Mutating an antibody Fv against a plant protein phosphatase

An arginine on a helix of the target, a protein phosphatase from flowering plants (Mesangiospermae), marked this site: both chains of the starting antibody Fv met it.

Target sequence: MLFCLLCLYTQVFKVPVASGDVIVAGTDGLFDNLYNNDITAVVVHATRAGLEPQVTAQKIAALARQRAQDKNRPTPFSTAAQDAGYRYYGGKLDDITVVVSYVTAFGNS

Starting heavy-chain and light-chain sequences: VH: QVQLQQSGAELVRPGTSVKVSCKASGYTDTFFAMEWIKQRPGQGLEWIGVILLDDGSANYNEKFRVKATLTADKSSSTAYMQLSSLTSDDSAVYFCARLEFDYWGQGTLVTVSA VL: DIVMTQAAPSVPVTPGESVSISCRSSKSLQDSSGNNDLFWFLQRPGQSPQVLIYRGSNRASGVPDRFSGSGSGTAFTLRISRVEAEDVGVYYCMQTEQKPLTFGSGTRLEIK

The two are predicted to dock like this:
């Protein structure tokens, strides 16, 4: 069931990138619970500390999970719901998947 | 509001080690990067390295990789810097700052004297 | 390492006048979005450095609008209009484009 569901919802994006860029991709559970600035903060901290993309992804996912369980902090989901006229506060519990890639020039070490 | 409180001044002998602390308070996230900066009189500012308080991951200016060891205690939100094999060149004020450099500790004076 | 050069070790100024402090980098500090990874700090006597400008031209919270940052790539300027006595201190530029982070040697602002 889950594998077939992923096959049915394939999307392809073409995004121009440059060396030194960081790509963060994820499911709705990530972006419903973390604002862009939250994700950027984790990426900046992690890359400054020299962390590998997998570890950076783990830290982003951990923060998203923490925010999903927080009933008292605004999230992108609760903000969008309130803007649409629904009464909803805090995070949205959902599956969270995060993929991080660091863009490097070919042949760099 | 974020505040960084550093440990007090140190007067130490050459060849020994010293450990400086920086306690962070007033932040709401579990992720915090602490920068360490050295300032000697007349020689400006030098970046030593950075440490994540949540797991102790650190990255160093290669110049300081042997001299400095960064550690963290997540439960107390405290970063530590140990300087080893002290010489007079290590006499300086050492600052901690968070990654955005918008909050700095008050500095810790280390004086290495025979 | 990216070398940050502040050619003037000191700049004299008369209170109320304007002054510019220059900083050059050995490598472009401009990122893929066109932003510059450059900070300006003021260190007043006996104090910790205080951020004035981040990303080349953005004033930090609480910094008076008489401070402005300009330039891009490898050449940057901090301008201080209507200089006040409290502006005395050493001004540093710093780059965050590449590890290790590096500072300029500092420019001392002195009252004539």
């Amino acid at each position: 069931m889950l594998f077939c569901l992923l096959c049915l919802y394939t999307q392809v994006f073409k995004v121009p990138v440059a060396s030194g860029d960081v790509i963060v991709a994820g499911t709705d559970g990530l972006f419903d619970n973390l604002y862009n600035n939250d994700i950027t903060a984790v990426v900046v901290h992690a890359t400054r500390a020299g962390l590998e993309p997998q570890v950076t992804a783990q830290k982003i996912a951990a923060l998203a999970r923490q925010r999903a369980q927080d009933k008292n902090r605004p999230t992108p989901f609760s903000t969008a719901a309130q803007d649409a006229g629904y009464r909803y506060y805090g995070g949205k519990l959902d599956d969270i998947t995060v993929v991080v890639s660091y863009v490097t020039a070919f042949g760099n070490s | 509001q974020v505040q960084l409180q550093q440990s007090g001044a140190e007067l130490v002998r050459p060849g020994t080690s010293v450990k400086v602390s920086c306690k962070a308070s007033g932040y709401t996230d579990t992720f915090f990067a602490m920068e360490w900066i050295k300032q000697r009189p007349g020689q400006g500012l030098e970046w030593i390295g950075v440490i994540l308080l949540d797991d102790g991951s650190a990255n160093y200016n290669e110049k300081f990789r042997v001299k400095a060891t960064l550690t963290a205690d997540k439960s107390s939100s405290t970063a530590y810097m140990q300087l080893s094999s002290l010489t007079s060149d290590d006499s300086a004020v050492y600052f901690c700052a968070r990654l955005e450099f918008d909050y700095w500790g008050q500095g810790t004076l280390v004086t290495v004297s025979a | 390492d990216i070398v940050m050069t502040q050619a003037a070790p000191s700049v004299p100024v008369t209170p109320g006048e304007s002054v510019s402090i220059s900083c050059r980098s050995s490598k472009s500090l401009q990122d893929s979005s066109g932003n510059n990874d450059l900070f300006w700090f003021l260190q007043r006597p006996g104090q910790s450095p205080q951020v004035l400008i981040y990303r080349g031209s953005n004033r930090a919270s609480g910094v008076p609008d008489r401070f402005s940052g300009s330039g891009s790539g490898t050449a940057f300027t901090l301008r201080i209009s209507r200089v006040e006595a409290e502006d005395v201190g050493v001004y540093y530029c710093m780059q965050t484009e590449q590890k290790p982070l590096t500072f300029g040697s500092g420019t001392r602002l002195e009252i004539k």

All structures and effects on binding were computed with a model, and none was measured. Numbering runs sequentially along each chain rather than following an antibody scheme.

That arginine, target R48, formed a salt bridge with heavy-chain E35 and lay against heavy-chain V50 and L99 and light-chain L101. Nearby, target H45 touched heavy-chain A33, L52 and L99, while target K59 paired with heavy-chain D54 and D55. Each trial was compared with the parent sequence, meaning the best design up to that point.

1. Heavy-chain F32Q + L99R + E100H gave a far poorer predicted binder, and the parent sequence stayed. Heavy-chain L99 had rested against target V44, H45 and R48, while F32 and E100 only grazed that histidine. The variant could not be placed reliably on the target. An arginine beside target R48 might have caused repulsion, but that mutation was not tested alone.

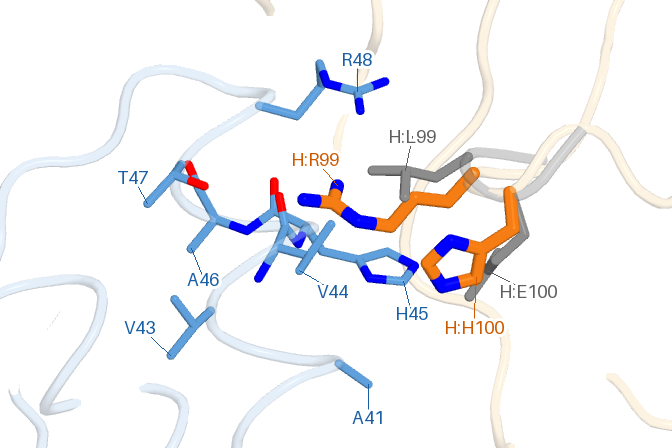
Heavy-chain L99R + E100H near target V44, H45 and R48, with old side chains gray, new ones orange and target residues blue. The close-ups each come from a single predicted structure, whose polar contacts are dashed; the text goes by what most predictions agree on, which may be fewer bonds.

2. Heavy-chain F31Y + A58L + N59L made a much poorer predicted binder and was discarded. Heavy-chain F31 had contacted target V42, K59 and L63. Heavy-chain N59 had hydrogen-bonded to the backbone of target R48 and touched target A49, which heavy-chain A58 only brushed. No dependable complex emerged. A leucine side chain cannot replace an amide's hydrogen bond, which may have contributed.

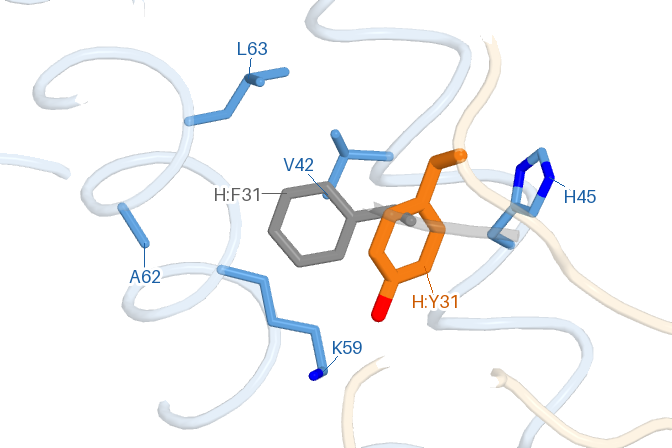
Heavy-chain F31Y beside target V42, H45, K59 and L63.

3. With heavy-chain D54S and light-chain S32G + L101Y, the design was a far poorer predicted binder, so none was kept. The old residues had supplied, respectively, a salt bridge to target K59, a hydrogen bond to target D21 and packing against target R48. The new binding geometry was uncertain, leaving lost polar contacts and added bulk as possible causes.

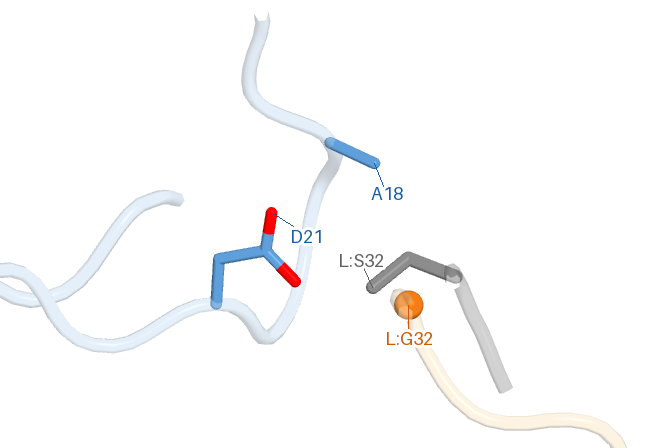
Light-chain S32G beside target A18 and D21.

4. Heavy-chain T30D + light-chain S33A produced a better predicted binder, which became the parent sequence. Heavy-chain T30 had scarcely reached target Q66, whereas the aspartate lay against target L63 and formed a salt bridge with target R67. Light-chain A33 gained a faint contact with target L2. Elsewhere, heavy-chain F31 lost its packing with target K59, as did heavy-chain L52 with target L51. The new charge pair seemed the likeliest source of the gain, although the mutations were not separated.

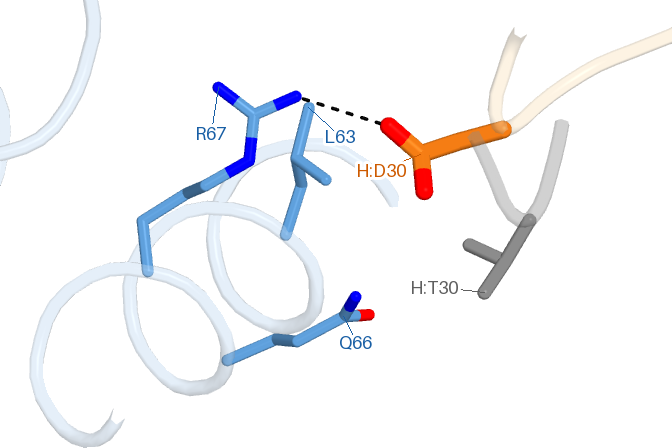
Heavy-chain T30D with target L63, Q66 and R67.

5. Heavy-chain A58F + N59I yielded a far poorer predicted binder and was dropped. No reliable arrangement was found for it. As in trial 2, a hydrophobic side chain replaced the asparagine that bonded to the backbone of target R48, and a larger residue replaced the alanine near target A49. Either the missing bond or crowding could have been responsible.

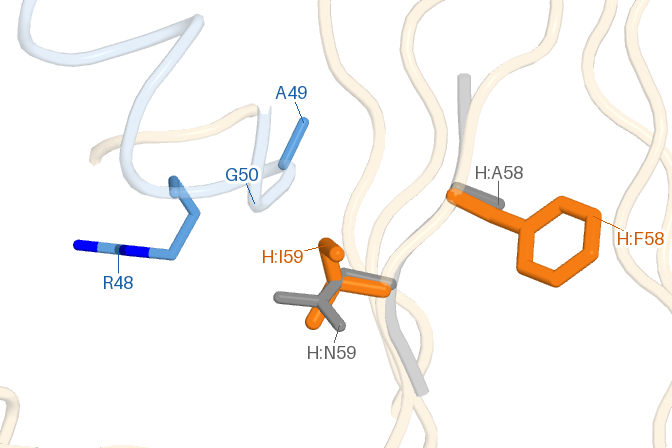
Heavy-chain A58F + N59I near target R48, A49 and G50.

6. Heavy-chain A33S + light-chain E97F was a better predicted binder, and both mutations were carried forward. Where heavy-chain A33 had simply touched target H45, serine hydrogen-bonded to it, while heavy-chain L52 lost its packing against target A49. Light-chain position 97 had no lasting target contact before or after. A small hydroxyl suits a histidine ring, which can donate or accept a hydrogen bond, so serine plausibly helped, though an indirect light-chain effect remained possible.

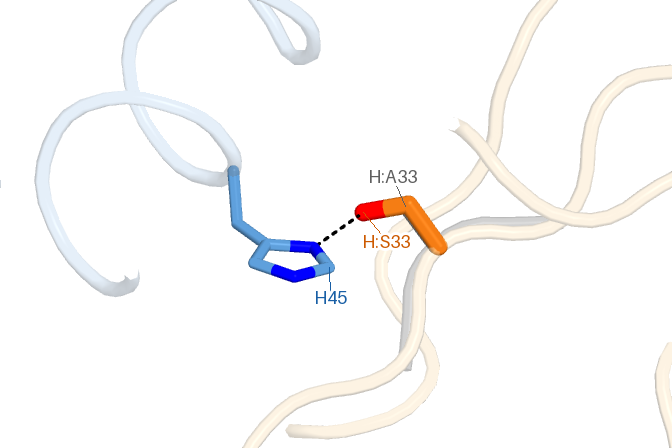
Heavy-chain A33S with target H45.

7. Heavy-chain L99F + light-chain D37H resulted in a much poorer predicted binder, leaving the parent sequence unchanged. Phenylalanine met target V44, H45 and R48, as leucine had, and the new histidine skimmed target A18. Heavy-chain D30 lost its salt bridge to target R67 but gained a hydrogen bond to target Q66. Heavy-chain S33 and L52 gained packing against target H45 and A49, respectively. The lost salt bridge may have mattered, but these contacts did not readily explain so large a decline.

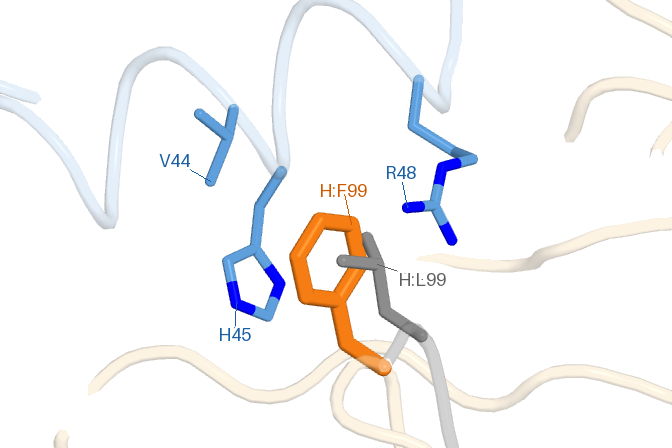
Heavy-chain L99F with target V44, H45 and R48.

8. Heavy-chain F31T + F32S + E35S gave a far poorer predicted binder and was set aside. In the parent sequence, heavy-chain F31 lay against target V42 and H45, heavy-chain F32 grazed that histidine, and heavy-chain E35 paired with target R48. The variant had no well-defined placement. Removing the charge was a plausible cause, but so was stripping away the aromatic rings.

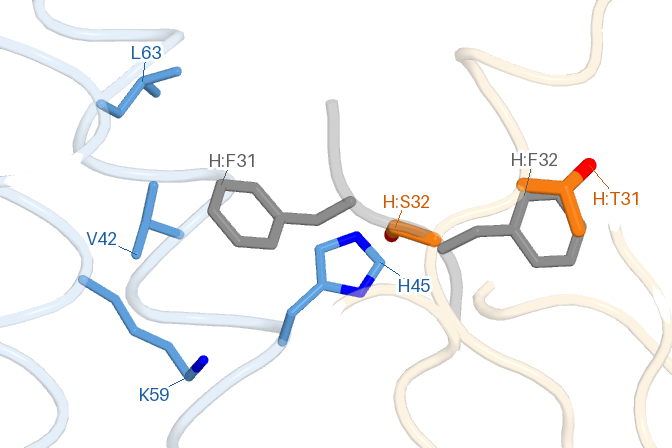
Heavy-chain F31T + F32S near target V42, H45, K59 and L63.

9. Combining heavy-chain S33F + D54W with light-chain L101Y made a much poorer predicted binder, which was not retained. Large rings replaced the serine bonded to target H45, the aspartate paired with target K59, and a leucine by then only brushing target R48. With no trustworthy complex to inspect, crowding and lost polar contacts could only be suspected.

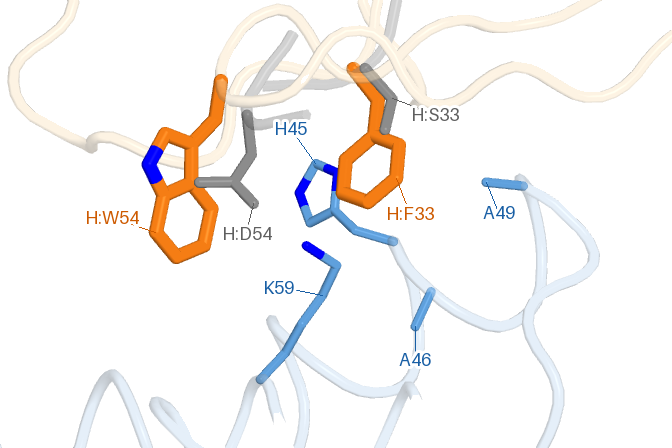
Heavy-chain S33F + D54W near target H45, A49 and K59.

10. Heavy-chain E35D + A58E + N59S was a far poorer predicted binder, and the parent sequence stood. Its position on the target was unresolved. Aspartate kept the charge of heavy-chain E35, and serine kept the polarity of heavy-chain N59, but both are shorter and may have failed to reach the side chain and backbone of target R48. The glutamate introduced near target A49 was another possible cause.

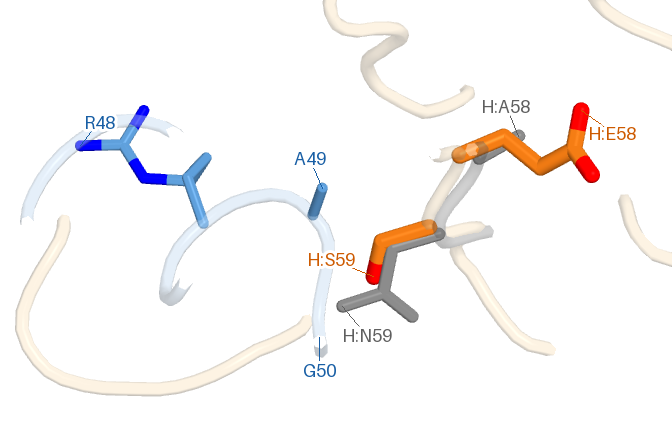
Heavy-chain A58E + N59S beside target R48, A49 and G50.

11. Heavy-chain F31I + L99F with light-chain K99T gave a better predicted binder and became the parent sequence. Heavy-chain I31 kept the packing with target H45 but not V42, and heavy-chain F99 covered target V44, H45 and R48, like the leucine before it. Light-chain T99 lightly touched target R48, light-chain L101 regained packing against it, and heavy-chain L52 returned to target A49. Removing a lysine near that arginine may have eased repulsion. Since L99F also appeared in trial 7, the accompanying mutations apparently decided the outcome.

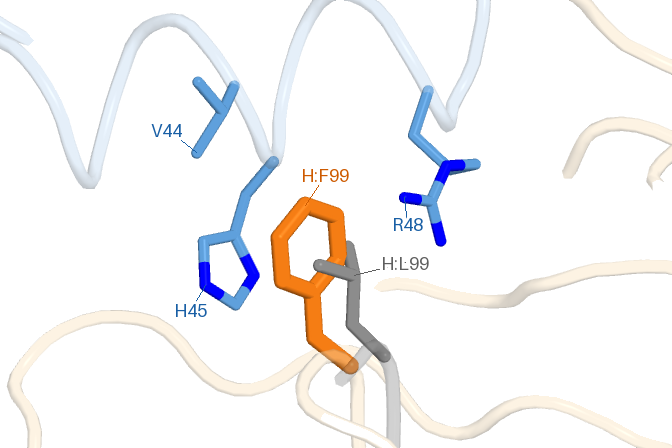
Heavy-chain L99F alongside target V44, H45 and R48.

12. Heavy-chain E35G + S57G produced a far poorer predicted binder and was rejected. Heavy-chain E35 had formed the salt bridge to target R48, whereas heavy-chain S57 hardly touched target L51. The variant could not be positioned with confidence. Loss of the salt bridge was the likelier explanation, consistent with trials 8 and 10, though glycines can also loosen a backbone.

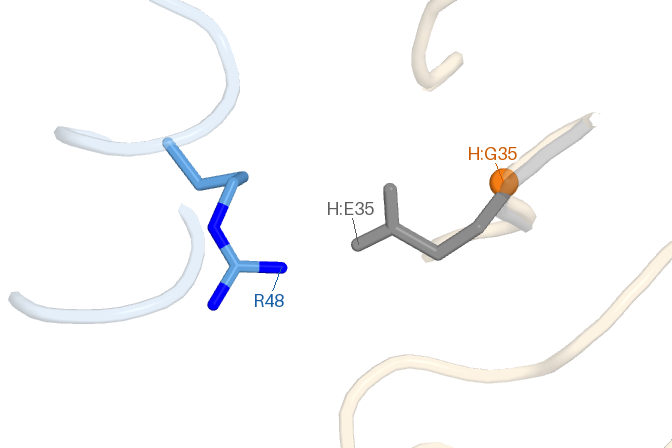
Heavy-chain E35G beside target R48.

13. Heavy-chain I31V + F32D + D55G was a poorer predicted binder and was not carried forward. Valine lost steady contact with target H45, although the new aspartate settled against it, and glycine gave up a salt bridge to target K59. Heavy-chain D30 also lost target L63 and R67. These losses apparently outweighed new packing by heavy-chain V50 and L52 against target A49 and L51, and a backbone hydrogen bond between heavy-chain D54 and target K59.

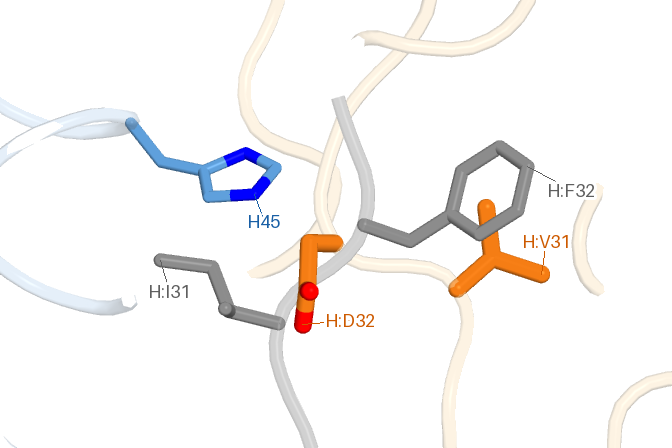
Heavy-chain I31V + F32D with target H45.

14. Heavy-chain S33A + V50I + D54I led to a much poorer predicted binder, so the parent sequence remained. The mutations removed the hydroxyl bonded to target H45, enlarged a side chain against target R48 and took away a charge paired with target K59. No convincing complex was obtained. Earlier designs had accommodated the alanine, so that reversion alone seemed an unlikely explanation.

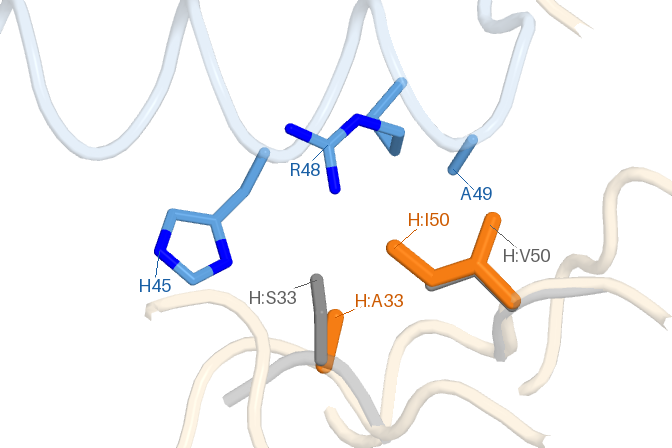
Heavy-chain S33A + V50I near target H45, R48 and A49.

15. Heavy-chain S33Y + F99H made a far poorer predicted binder and was discarded. Heavy-chain S33 had bonded to target H45, and heavy-chain F99 had covered target V44, H45 and R48. The new contacts could not be established. Tyrosine may have been too large, as phenylalanine may have been in trial 9, and histidine may have been too polar for the neighboring patch.

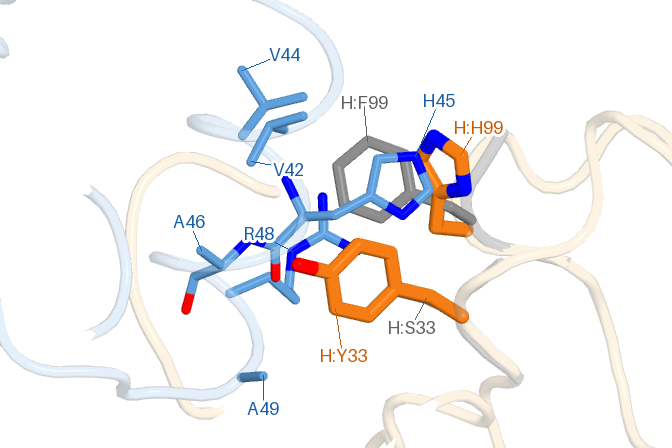
Heavy-chain S33Y + F99H near target V44, H45, R48 and A49.

The best design came from trial 11 and was a far better predicted binder than the start, with moderate confidence in its modelled interface. It carried heavy-chain T30D + F31I + A33S + L99F and light-chain S33A + E97F + K99T.

Final sequences: VH: QVQLQQSGAELVRPGTSVKVSCKASGYTDDIFSMEWIKQRPGQGLEWIGVILLDDGSANYNEKFRVKATLTADKSSSTAYMQLSSLTSDDSAVYFCARFEFDYWGQGTLVTVSA VL: DIVMTQAAPSVPVTPGESVSISCRSSKSLQDSAGNNDLFWFLQRPGQSPQVLIYRGSNRASGVPDRFSGSGSGTAFTLRISRVEAEDVGVYYCMQTFQTPLTFGSGTRLEIK

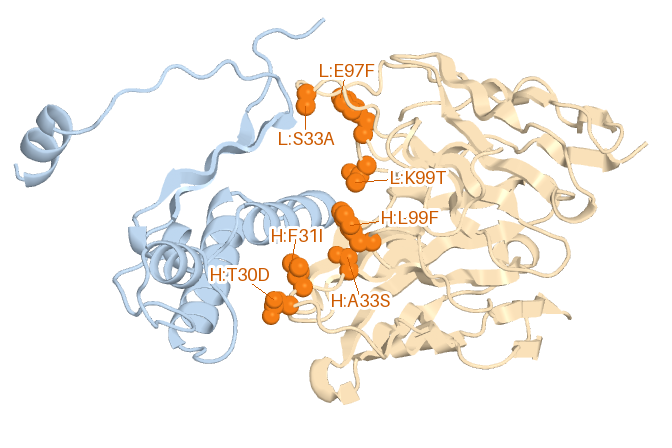
The final complex, with the target pale blue, the binder pale orange and side chains that differ from the start as orange spheres.

The predictions favored a binder that surrounded target R48 with a glutamate at heavy-chain 35, an asparagine at heavy-chain 59 for its backbone, and hydrophobic side chains at heavy-chain 50 and 99 and light-chain 101. At target H45, they favored a small hydrogen-bonding serine at heavy-chain 33, with nonpolar packing from heavy-chain 31, 52 and 99. They also favored aspartates at heavy-chain 30, facing target R67, and at heavy-chain 54 and 55, facing target K59. Light-chain S32 supplied a hydroxyl for target D21.

The predictions disfavored designs that shortened or removed these polar partners, put bulky residues at heavy-chain 33 or 58 or tyrosine at light-chain 101, or placed arginine or histidine at heavy-chain 99. Because every trial combined mutations, these preferences at individual positions remained inferences.